# Nanobody mutants against a WapI family immunity protein

The target was a WapI family immunity protein from the bacterium *Angelakisella massiliensis*; the sequence used may be one domain of it. Immunity proteins generally protect bacteria from toxins.

Target sequence: MARVHELTADAFELKLECKTFEEDLEYPVNTILTVSVCSDGFSAVTTMDIGIKALARFSKELWQLYETLSGKARLEEPYGMGDFIEFQAVKWGYIEAAGVLHHKCSQQQLSFKNEFDQTCLRHFAKELFHQYRDYLDR

The binder was a nanobody, a single antibody domain that usually meets its target through three loops, CDR1, CDR2 and CDR3. Residues of both chains are numbered sequentially along the sequences shown.

Starting binder: EVQLQASGGGLVQAGGSLRLSCAASRSISSFYRLGWYRQAPGKQRELVASIRREGFIYYPDSVKGRFAISRDNAENTVYLQMNSLKPEDTAVYYCNTLDREEGHFWGQGTQVTVSS

Computed backbone of the complex, before any changes:
């Protein structure tokens, strides 16, 4: 069953739709993550083939980033074109979201970088951490 | 349900070649991803080649330039051509399909042994 998580912050929107194959948790790639980004009027939709533990680790790092206003959280597709999403704490309580997403049927890609107030992150980061944290102990 | 039958393994000297085949019991043209994995004793199963339905092909650096994945949709068969084999390539090789709704299907492994 897919779970949907959305972040809206200024001129940046991110939507993650997670489909995990629970019968395949022992294998390194068990999750199709559909990623939608809108950044300053440019948009992309693609998929990332990941392991649910990688998403869980990213979710924990993102929550820690929110709580401490320091460090970073990075999610990268291990077997593909190197698609990634990264959040990083920057000065004055701002968060930088950056990434590269490839269209799998063409040569098109979107590189994005946006900054926003850390308060925009709270709900998204909290939901991700609570939804996926139990996979870290598996 | 999908049955996957892998074959073509064997014993080969370093520098040699093998071609693995994986026959599927139904059409492979609709799967989200087709792939070959390998597992050496005491190690985790690792991806060595994949091809997405859209045609995107991936190889890890350890085999890039030496291995080639291909498919024949008419014969419902996935292939792995393995050239310039090294002892480090010794493992059981598994073919795999990923269906967007049903998840992963795995074949029985085929042993590849590369002697020095």
């Amino acid at each position: 069953m897919a779970r949907v998580h959305e972040l809206t912050a200024d001129a940046f929107e991110l939507k993650l739709e997670c489909k995990t194959f629970e019968e395949d948790l022992e294998y390194p790639v068990n999750t199709i993550l559909t990623v939608s980004v809108c950044s300053d009027g440019f948009s992309a939709v693609t998929t990332m083939d990941i392991g649910i533990k990688a998403l869980a680790r990213f979710s924990k790092e993102l929550w820690q980033l929110y709580e401490t206003l320091s460090g970073k959280a990075r999610l990268e597709e291990p077997y593909g074109m190197g698609d990634f999403i990264e959040f990083q704490a920057v000065k004055w309580g701002y968060i930088e979201a950056a990434g590269v997403l490839h269209h799998k049927c063409s040569q098109q890609q979107l590189s994005f970088k946006n900054e926003f107030d850390q308060t925009c992150l709270r709900h998204f980061a909290k939901e991700l951490f609570h939804q996926y944290r139990d996979y870290l102990d598996r | 349900e999908v049955q996957l039958q892998a074959s073509g393994g064997g014993l080969v000297q370093a520098g040699g070649s093998l071609r693995l085949s994986c026959a599927a019991s139904r059409s492979i043209s609709s799967f989200y991803r087709l792939g070959w994995y390998r597992q050496a004793p005491g190690k985790q199963r690792e991806l060595v080649a994949s091809i997405r339905r859209e045609g995107f092909i991936y190889y890890p650096d350890s085999v890039k330039g030496r291995f080639a994945i291909s498919r024949d949709n008419a014969e419902n068969t996935v292939y792995l051509q393995m050239n310039s084999l090294k002892p480090e390539d010794t493992a059981v090789y598994y073919c795999n399909t990923l269906d967007r709704e049903e998840g992963h299907f795995w074949g029985q492994g085929t042993q590849v042994t590369v002697s020095s």

Structures and outcomes alike were computed; no effect described here has been checked at the bench.

The site combined strand residues of the target (Lys19, Ile32, Thr47, Asp49) with loop residues, among them Phe21, Asp24, Tyr27, Tyr79, Gly80 and Lys104. It was therefore mixed: acidic at Asp24, Asp49 and Glu77, basic at Lys19 and Lys104, and greasy or aromatic between them. In the starting model, CDR1 and CDR2 of the binder lay over Asp49, Thr47 and the Tyr79 loop, while CDR3 reached Phe21, Asp24 and Ile32. Each replacement below was made on the parent, meaning the best design so far.

## N96F

Asn96 sits in CDR3 of the binder. In the parent it made no steady contact with the target, so this replacement put a large aromatic ring where a small polar side chain had been idle.

If N96F were made, binding of this binder to the target would probably be improved. The mutant became the new parent. Phe96 itself showed no steady contact either. The recorded change was at the binder's His104, whose side chain gave up a hydrogen bond to the backbone of the target's Val29 and gained one to Asp24. That exchange does not clearly explain the gain.

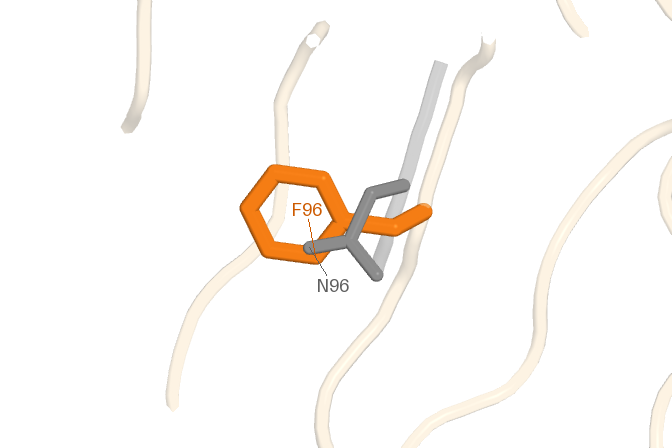
Close-up of N96F, with the old side chain in gray and the new one in orange; no target residue, which would be blue, is close enough to be drawn. The close-ups each come from a single predicted structure, whose polar contacts are dashed; the description keeps to bonds found in a majority of the models.

## H104V

His104, also in CDR3, packed against the target's Asp24 and hydrogen-bonded to it through both backbone and side chain. Valine is nonpolar and can keep only the backbone bond.

For the H104V variant, predicted affinity for the target relative to the parent rose. The replacement was carried forward alongside N96F. Val104 kept the backbone hydrogen bond to Asp24 and packed on both Asp24 and Tyr27. The binder's Tyr37 now packed on Tyr27 and Pro28, while Arg45 lost Tyr27 and Arg100 lost a hydrogen bond to Thr34. A likely reason is that a nonpolar side chain suits the surface beside Tyr27.

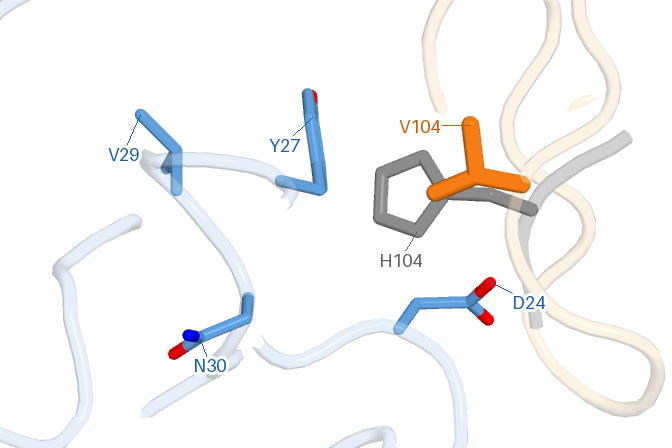
Close-up of H104V, with the target's Asp24, Tyr27, Val29 and Asn30.

## R33W

Arg33 is in CDR1. In the parent it lay against the target's Asp49, placing a positive charge beside a negative one. Tryptophan is large and aromatic but carries no charge.

Predicted binding after R33W was far weaker, and the parent stayed as it was. The modelling did not settle on a trustworthy placement for the mutant, so its contacts cannot be read. The loss of positive charge next to Asp49 is the probable cause.

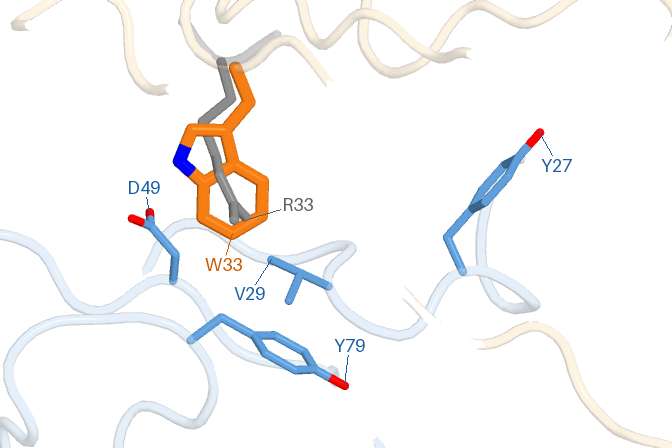
Close-up of R33W, with the target's Tyr27, Val29, Asp49 and Tyr79.

## R100F

Arg100, in CDR3, packed on the target's Ile32, with the positively charged Lys19 nearby. Phenylalanine removed the binder's charge and offered a flat nonpolar ring.

The predicted affinity of the binder for the target following R100F, with the parent as reference, was about maintained. The replacement was not kept. Phe100 still packed on Ile32 and added Lys19, but the binder's Tyr58 lost its packing on Gly80. The extra contact at one end may have been offset by the loss at the other.

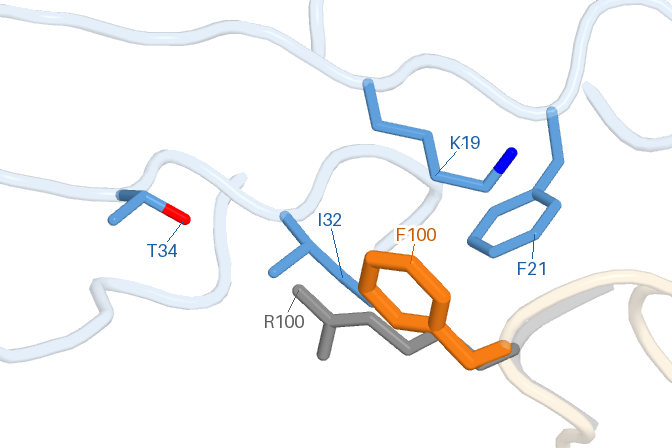
Close-up of R100F, with the target's Lys19, Phe21, Ile32 and Thr34.

## F56Y

Phe56, in CDR2, packed on Gly80 and Met81 in one of the target's loops. Tyrosine keeps the aromatic ring and adds a hydroxyl group.

If F56Y were made, binding of this binder to the target would probably be more or less untouched. The parent was retained. Tyr56 packed on the same two residues, Gly80 and Met81, and no new hydrogen bond appeared. The shared ring probably does most of the work here, with the added hydroxyl counting for little.

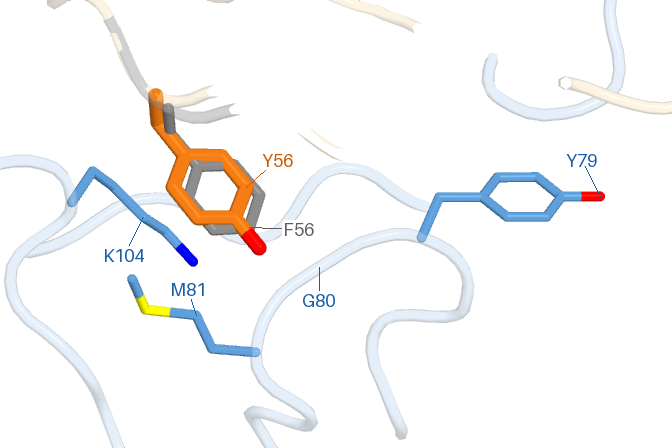
Close-up of F56Y, with the target's Tyr79, Gly80, Met81 and Lys104.

## Y58I

Tyr58, in CDR2, packed on the target's Tyr79 and Gly80. Isoleucine is also bulky and nonpolar, but it is smaller and has no ring.

For the Y58I variant, predicted affinity for the target relative to the parent fell steeply, and the replacement was dropped. No dependable arrangement of the complex emerged, so what Ile58 would touch is unknown. The inference is that greasiness alone does not replace a large aromatic ring against Tyr79.

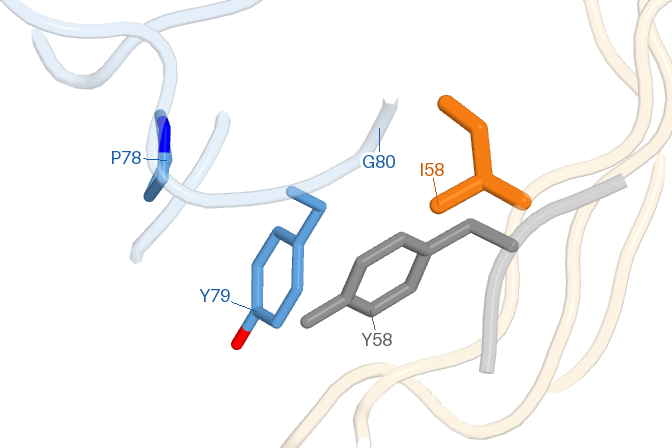
Close-up of Y58I, with the target's Pro78, Tyr79 and Gly80.

## R33M

This mutant returned to the CDR1 position facing the target's Asp49. Methionine is long and flexible, somewhat like the arginine it replaced, but it is uncharged.

Predicted binding after R33M was far weaker, and the parent did not change. Again the model gave no reliable position for the new side chain. Since methionine keeps much of arginine's length, the result fits the idea that the charge matters here, beyond mere reach.

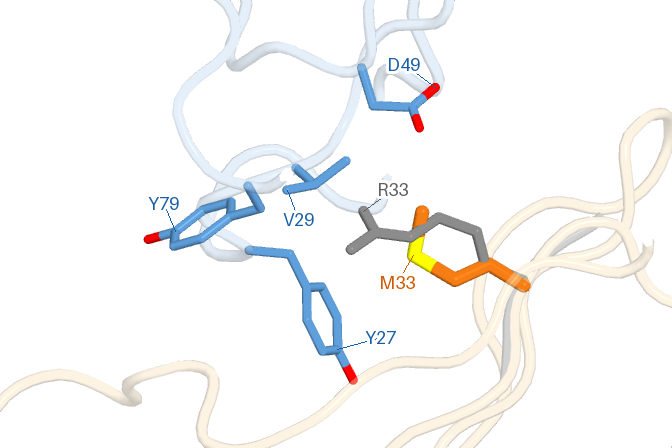
Close-up of R33M, with the target's Tyr27, Val29, Asp49 and Tyr79.

## G103S

Gly103 is in CDR3, next to Val104. It came only marginally close to the target's Phe21 and Asp24. Serine adds one of the smallest side chains available.

The predicted affinity of the binder for the target following G103S, with the parent as reference, decreased sharply. The replacement was discarded. The mutant had no convincing bound model, so there are no new contacts to describe. Glycine, lacking a side chain, gives a loop unusual freedom, and this stretch of CDR3 may depend on it.

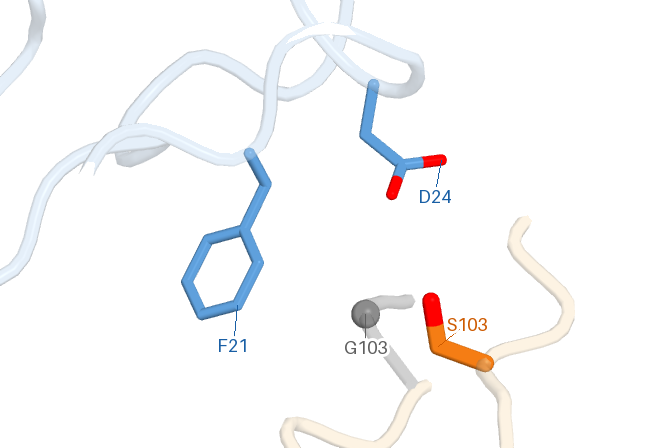
Close-up of G103S, the variant laid onto the earlier design's pose, with the target's Phe21 and Asp24.

## R33S

Here Arg33, the CDR1 residue against the target's Asp49, gave way to serine, which is small and polar but neutral.

If R33S were made, binding of this binder to the target would probably be severely compromised. The parent stood. The prediction offered no well-defined placement of Ser33. Polarity without charge, on a much shorter side chain, evidently did not stand in for arginine in the model; the missing positive charge is again the simplest explanation.

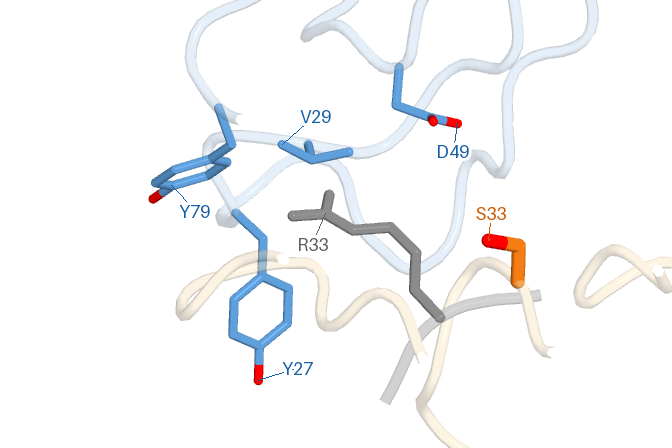
Close-up of R33S, with the target's Tyr27, Val29, Asp49 and Tyr79.

## Y58H

Tyr58 in CDR2, resting on the target's Tyr79 and Gly80, was replaced by histidine. Histidine is aromatic too, but its ring is smaller and more polar.

For the Y58H variant, predicted affinity for the target relative to the parent fell by a large margin, and the mutant was set aside. His58 still packed on Tyr79 but no longer on Gly80. The smaller ring probably covers less of this loop than tyrosine does.

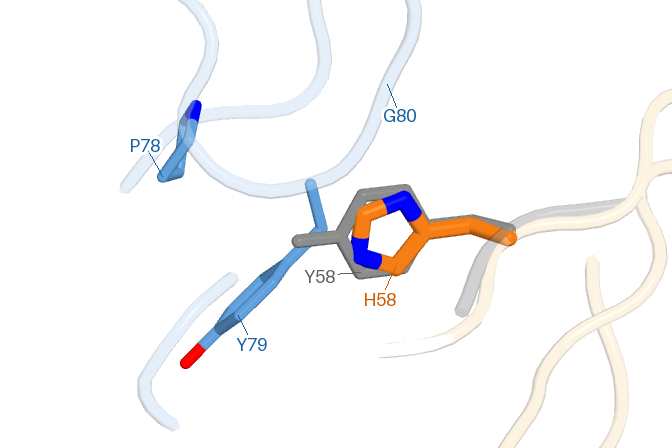
Close-up of Y58H, with the target's Pro78, Tyr79 and Gly80.

## Y32M

Tyr32 sits in CDR1. In the parent it packed on the target's Ile32 and Asp49 and hydrogen-bonded to Thr47 and Asp49, combining a greasy face with a polar group. Methionine offers only the greasy part.

Predicted binding after Y32M was far weaker, and the parent was kept. The model could not place the mutant with confidence. Methionine could still pack against Ile32 in principle, but it cannot supply tyrosine's hydroxyl for hydrogen bonding, which is a plausible reason for the drop.

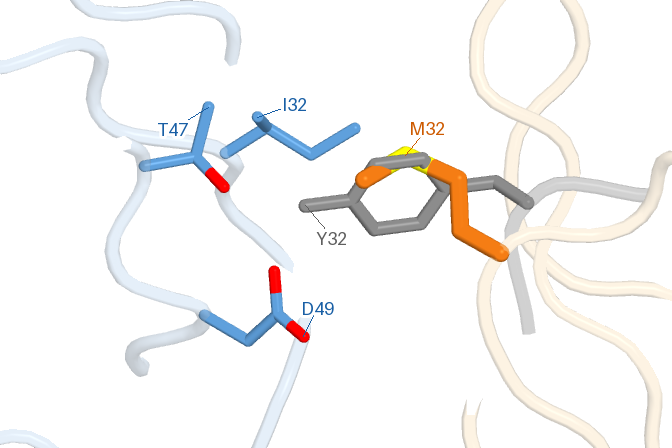
Close-up of Y32M, with the target's Ile32, Thr47 and Asp49.

## G103F

Gly103 in CDR3, only loosely near the target's Phe21 and Asp24, was now given a large aromatic side chain. Phenylalanine could in principle add packing against Phe21.

The predicted affinity of the binder for the target following G103F, with the parent as reference, decreased sharply, and the replacement was not adopted. No credible pose was found, so any packing on Phe21 remains hypothetical. As with serine, the likely problem is that the loop tolerates no side chain at this point.

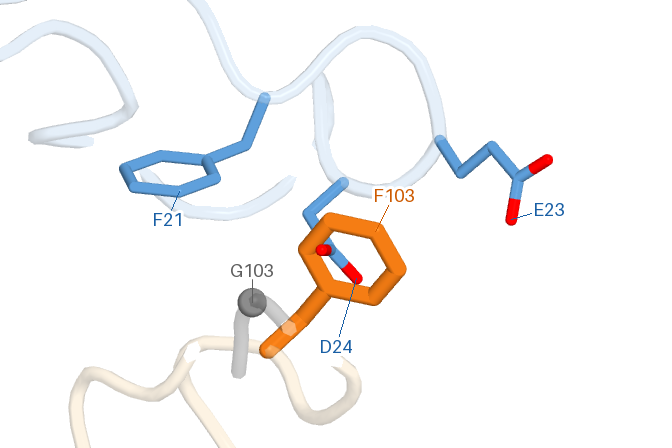
Close-up of G103F, the variant laid onto the earlier design's pose, with the target's Phe21, Glu23 and Asp24.

## R100E

Arg100 in CDR3 still packed on the target's Ile32, near Lys19. Glutamate reverses the charge, from positive to negative.

If R100E were made, binding of this binder to the target would probably be improved. The mutant became the parent, now carrying N96F, H104V and R100E. The packing on Ile32 was gone, and the backbone of Glu100 hydrogen-bonded to Lys19. A negative side chain should also sit more comfortably near the positive lysine than arginine did, though no direct salt bridge from Glu100 was seen.

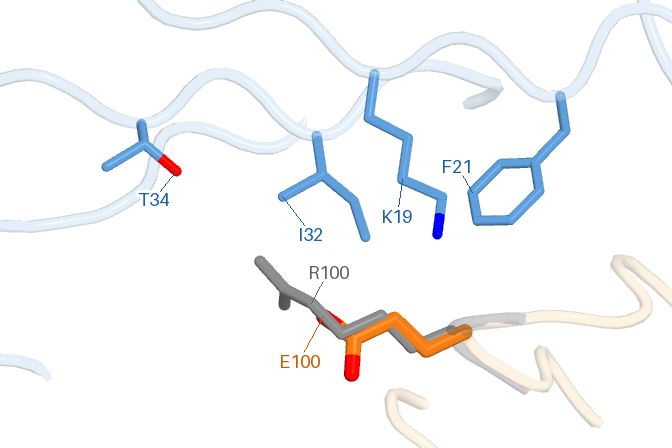
Close-up of R100E, with the target's Lys19, Phe21, Ile32 and Thr34.

## Y32N

Tyr32 in CDR1, which packed on the target's Ile32 and Asp49 and hydrogen-bonded to Thr47 and Asp49, became asparagine. This side chain can form hydrogen bonds but is short and has no ring.

For the Y32N variant, predicted affinity for the target relative to the parent fell heavily, and the parent was unchanged. Asn32 held no steady contact. Elsewhere in the binder, Arg33 packed on Asp49 and formed a salt bridge with Glu77, Arg45 formed one with Glu26, and Arg52 lost its hydrogen bond to Thr47. These new ionic contacts apparently did not make up for the lost tyrosine.

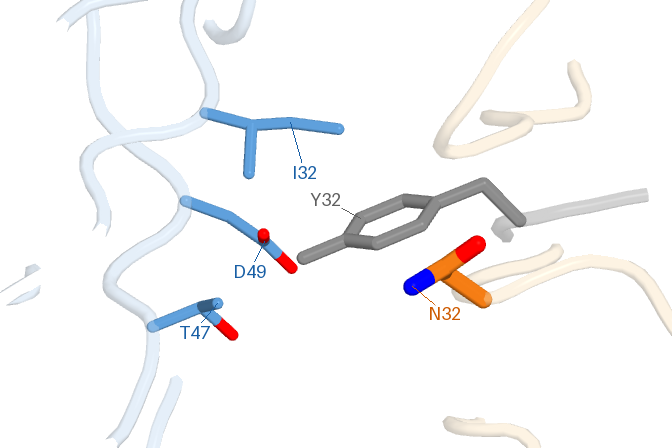
Close-up of Y32N, with the target's Ile32, Thr47 and Asp49.

## R52V

Arg52, in CDR2, hydrogen-bonded to the target's Thr47 and formed a salt bridge with Asp49. It also packed on Lys104, despite the like charges lying close together. Valine would relieve that repulsion but also remove the polar contacts.

Predicted binding after R52V was far weaker, and the replacement was rejected. The mutant's position on the target stayed unresolved. The likely balance is that the attraction to Asp49 outweighs any discomfort near Lys104.

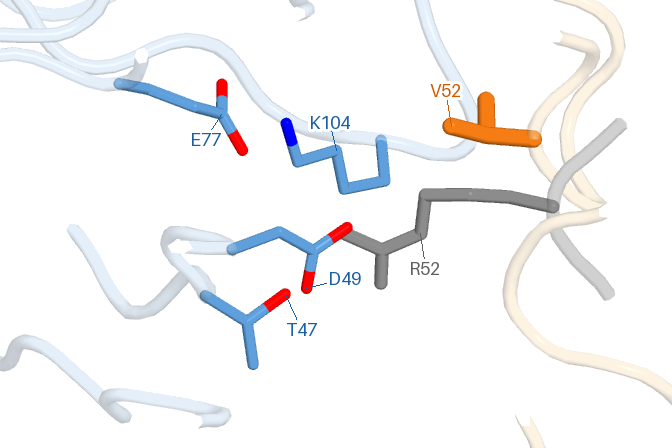
Close-up of R52V, with the target's Thr47, Asp49, Glu77 and Lys104.

## Y58W

Tyr58 in CDR2, packed on the target's Tyr79 and Gly80, was exchanged for tryptophan, a larger aromatic.

The predicted affinity of the binder for the target following Y58W, with the parent as reference, decreased, though less drastically than with isoleucine or histidine. The parent remained. Trp58 kept both Tyr79 and Gly80, but the binder's Arg52 lost its packing on Lys104. The extra bulk may have disturbed its surroundings.

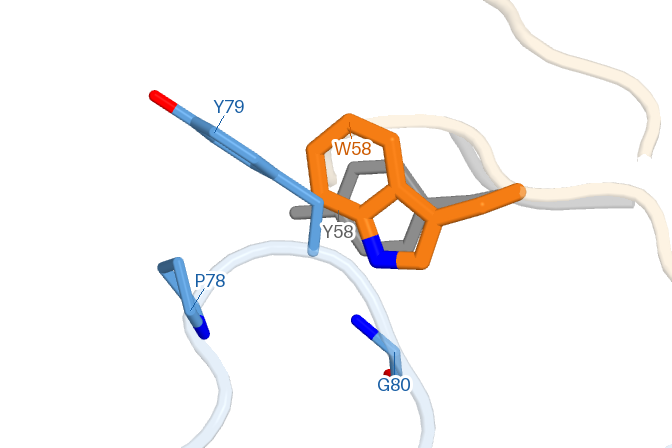
Close-up of Y58W, with the target's Pro78, Tyr79 and Gly80.

## G103D

Gly103 in CDR3, close to the target's Phe21 and Asp24 without firmly touching them, was replaced by aspartate, which brings a negative charge as well as a side chain.

If G103D were made, binding of this binder to the target would probably be severely compromised. The parent was kept. The modelled complex was too uncertain to interpret. Repulsion from Asp24 could contribute, but serine and phenylalanine failed in the predictions without any charge, so the loss of glycine itself is the more economical explanation.

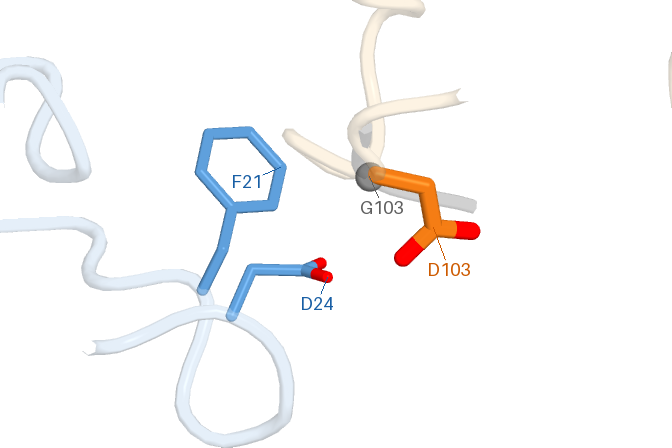
Close-up of G103D, the variant laid onto the earlier design's pose, with the target's Phe21 and Asp24.

## F96L

Phe96, the CDR3 residue introduced earlier, by now packed on the target's Tyr27. Leucine is likewise nonpolar but lacks the ring.

For the F96L variant, predicted affinity for the target relative to the parent fell, and phenylalanine was kept. Leu96 still packed on Tyr27, so the list of contacts does not account for the loss. An aromatic ring may simply suit Tyr27 better than a branched aliphatic chain.

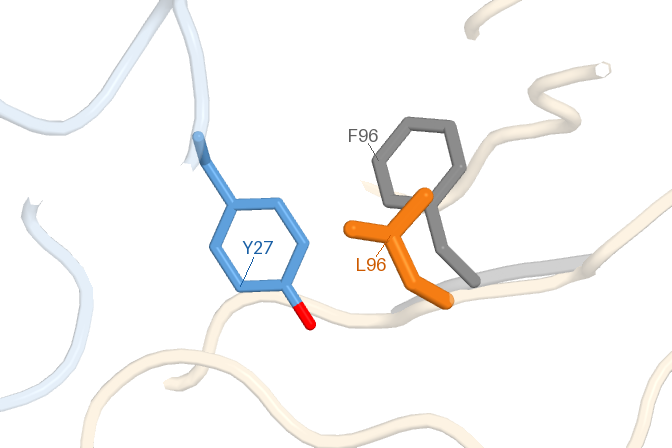
Close-up of F96L, with the target's Tyr27.

## The final design

The best design overall was N96F + H104V + R100E. Its predicted affinity was far above that of the starting binder, and its modelled interface carried moderate confidence.

Final binder: EVQLQASGGGLVQAGGSLRLSCAASRSISSFYRLGWYRQAPGKQRELVASIRREGFIYYPDSVKGRFAISRDNAENTVYLQMNSLKPEDTAVYYCFTLDEEEGVFWGQGTQVTVSS

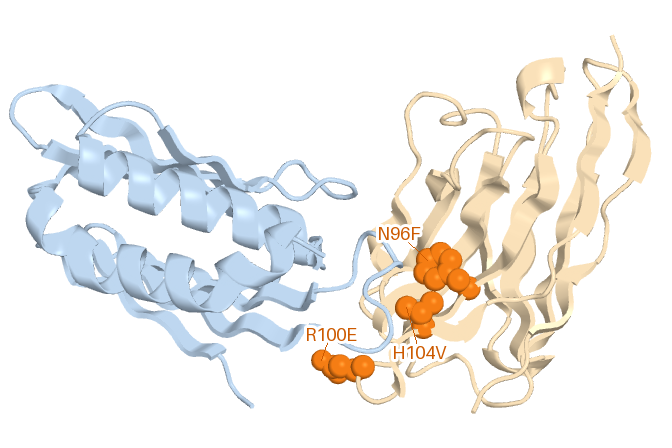
The whole final complex, with the target in pale blue, the binder in pale orange, and the side chains that differ from the start as orange spheres.

## What this target wants from a binder

The predictions favor a polar and charged anchor around the target's Asp49. Position 33 wants arginine: tryptophan, methionine and serine all failed there, and all lacked its charge. Position 52 also favors arginine, though only valine was tried against it. Position 32 wants tyrosine, which joins a ring to a hydrogen-bonding group; neither greasy methionine nor polar asparagine sufficed.

Against the Tyr79 and Gly80 loop, tyrosine is favored at position 58. Isoleucine and histidine were much poorer, and tryptophan was moderately so. Position 56 accepts either phenylalanine or tyrosine.

Around Tyr27, the predictions favor nonpolar side chains: phenylalanine over asparagine or leucine at position 96, and valine over histidine at position 104. Near Lys19, glutamate at position 100 looks better than arginine or phenylalanine, probably because of its charge.

Above all, position 103 should stay glycine, since small, large and charged side chains were all predicted to be very damaging. The other things to avoid are neutral replacements for the arginines facing Asp49 and the loss of the aromatic rings at positions 32, 58 and 96.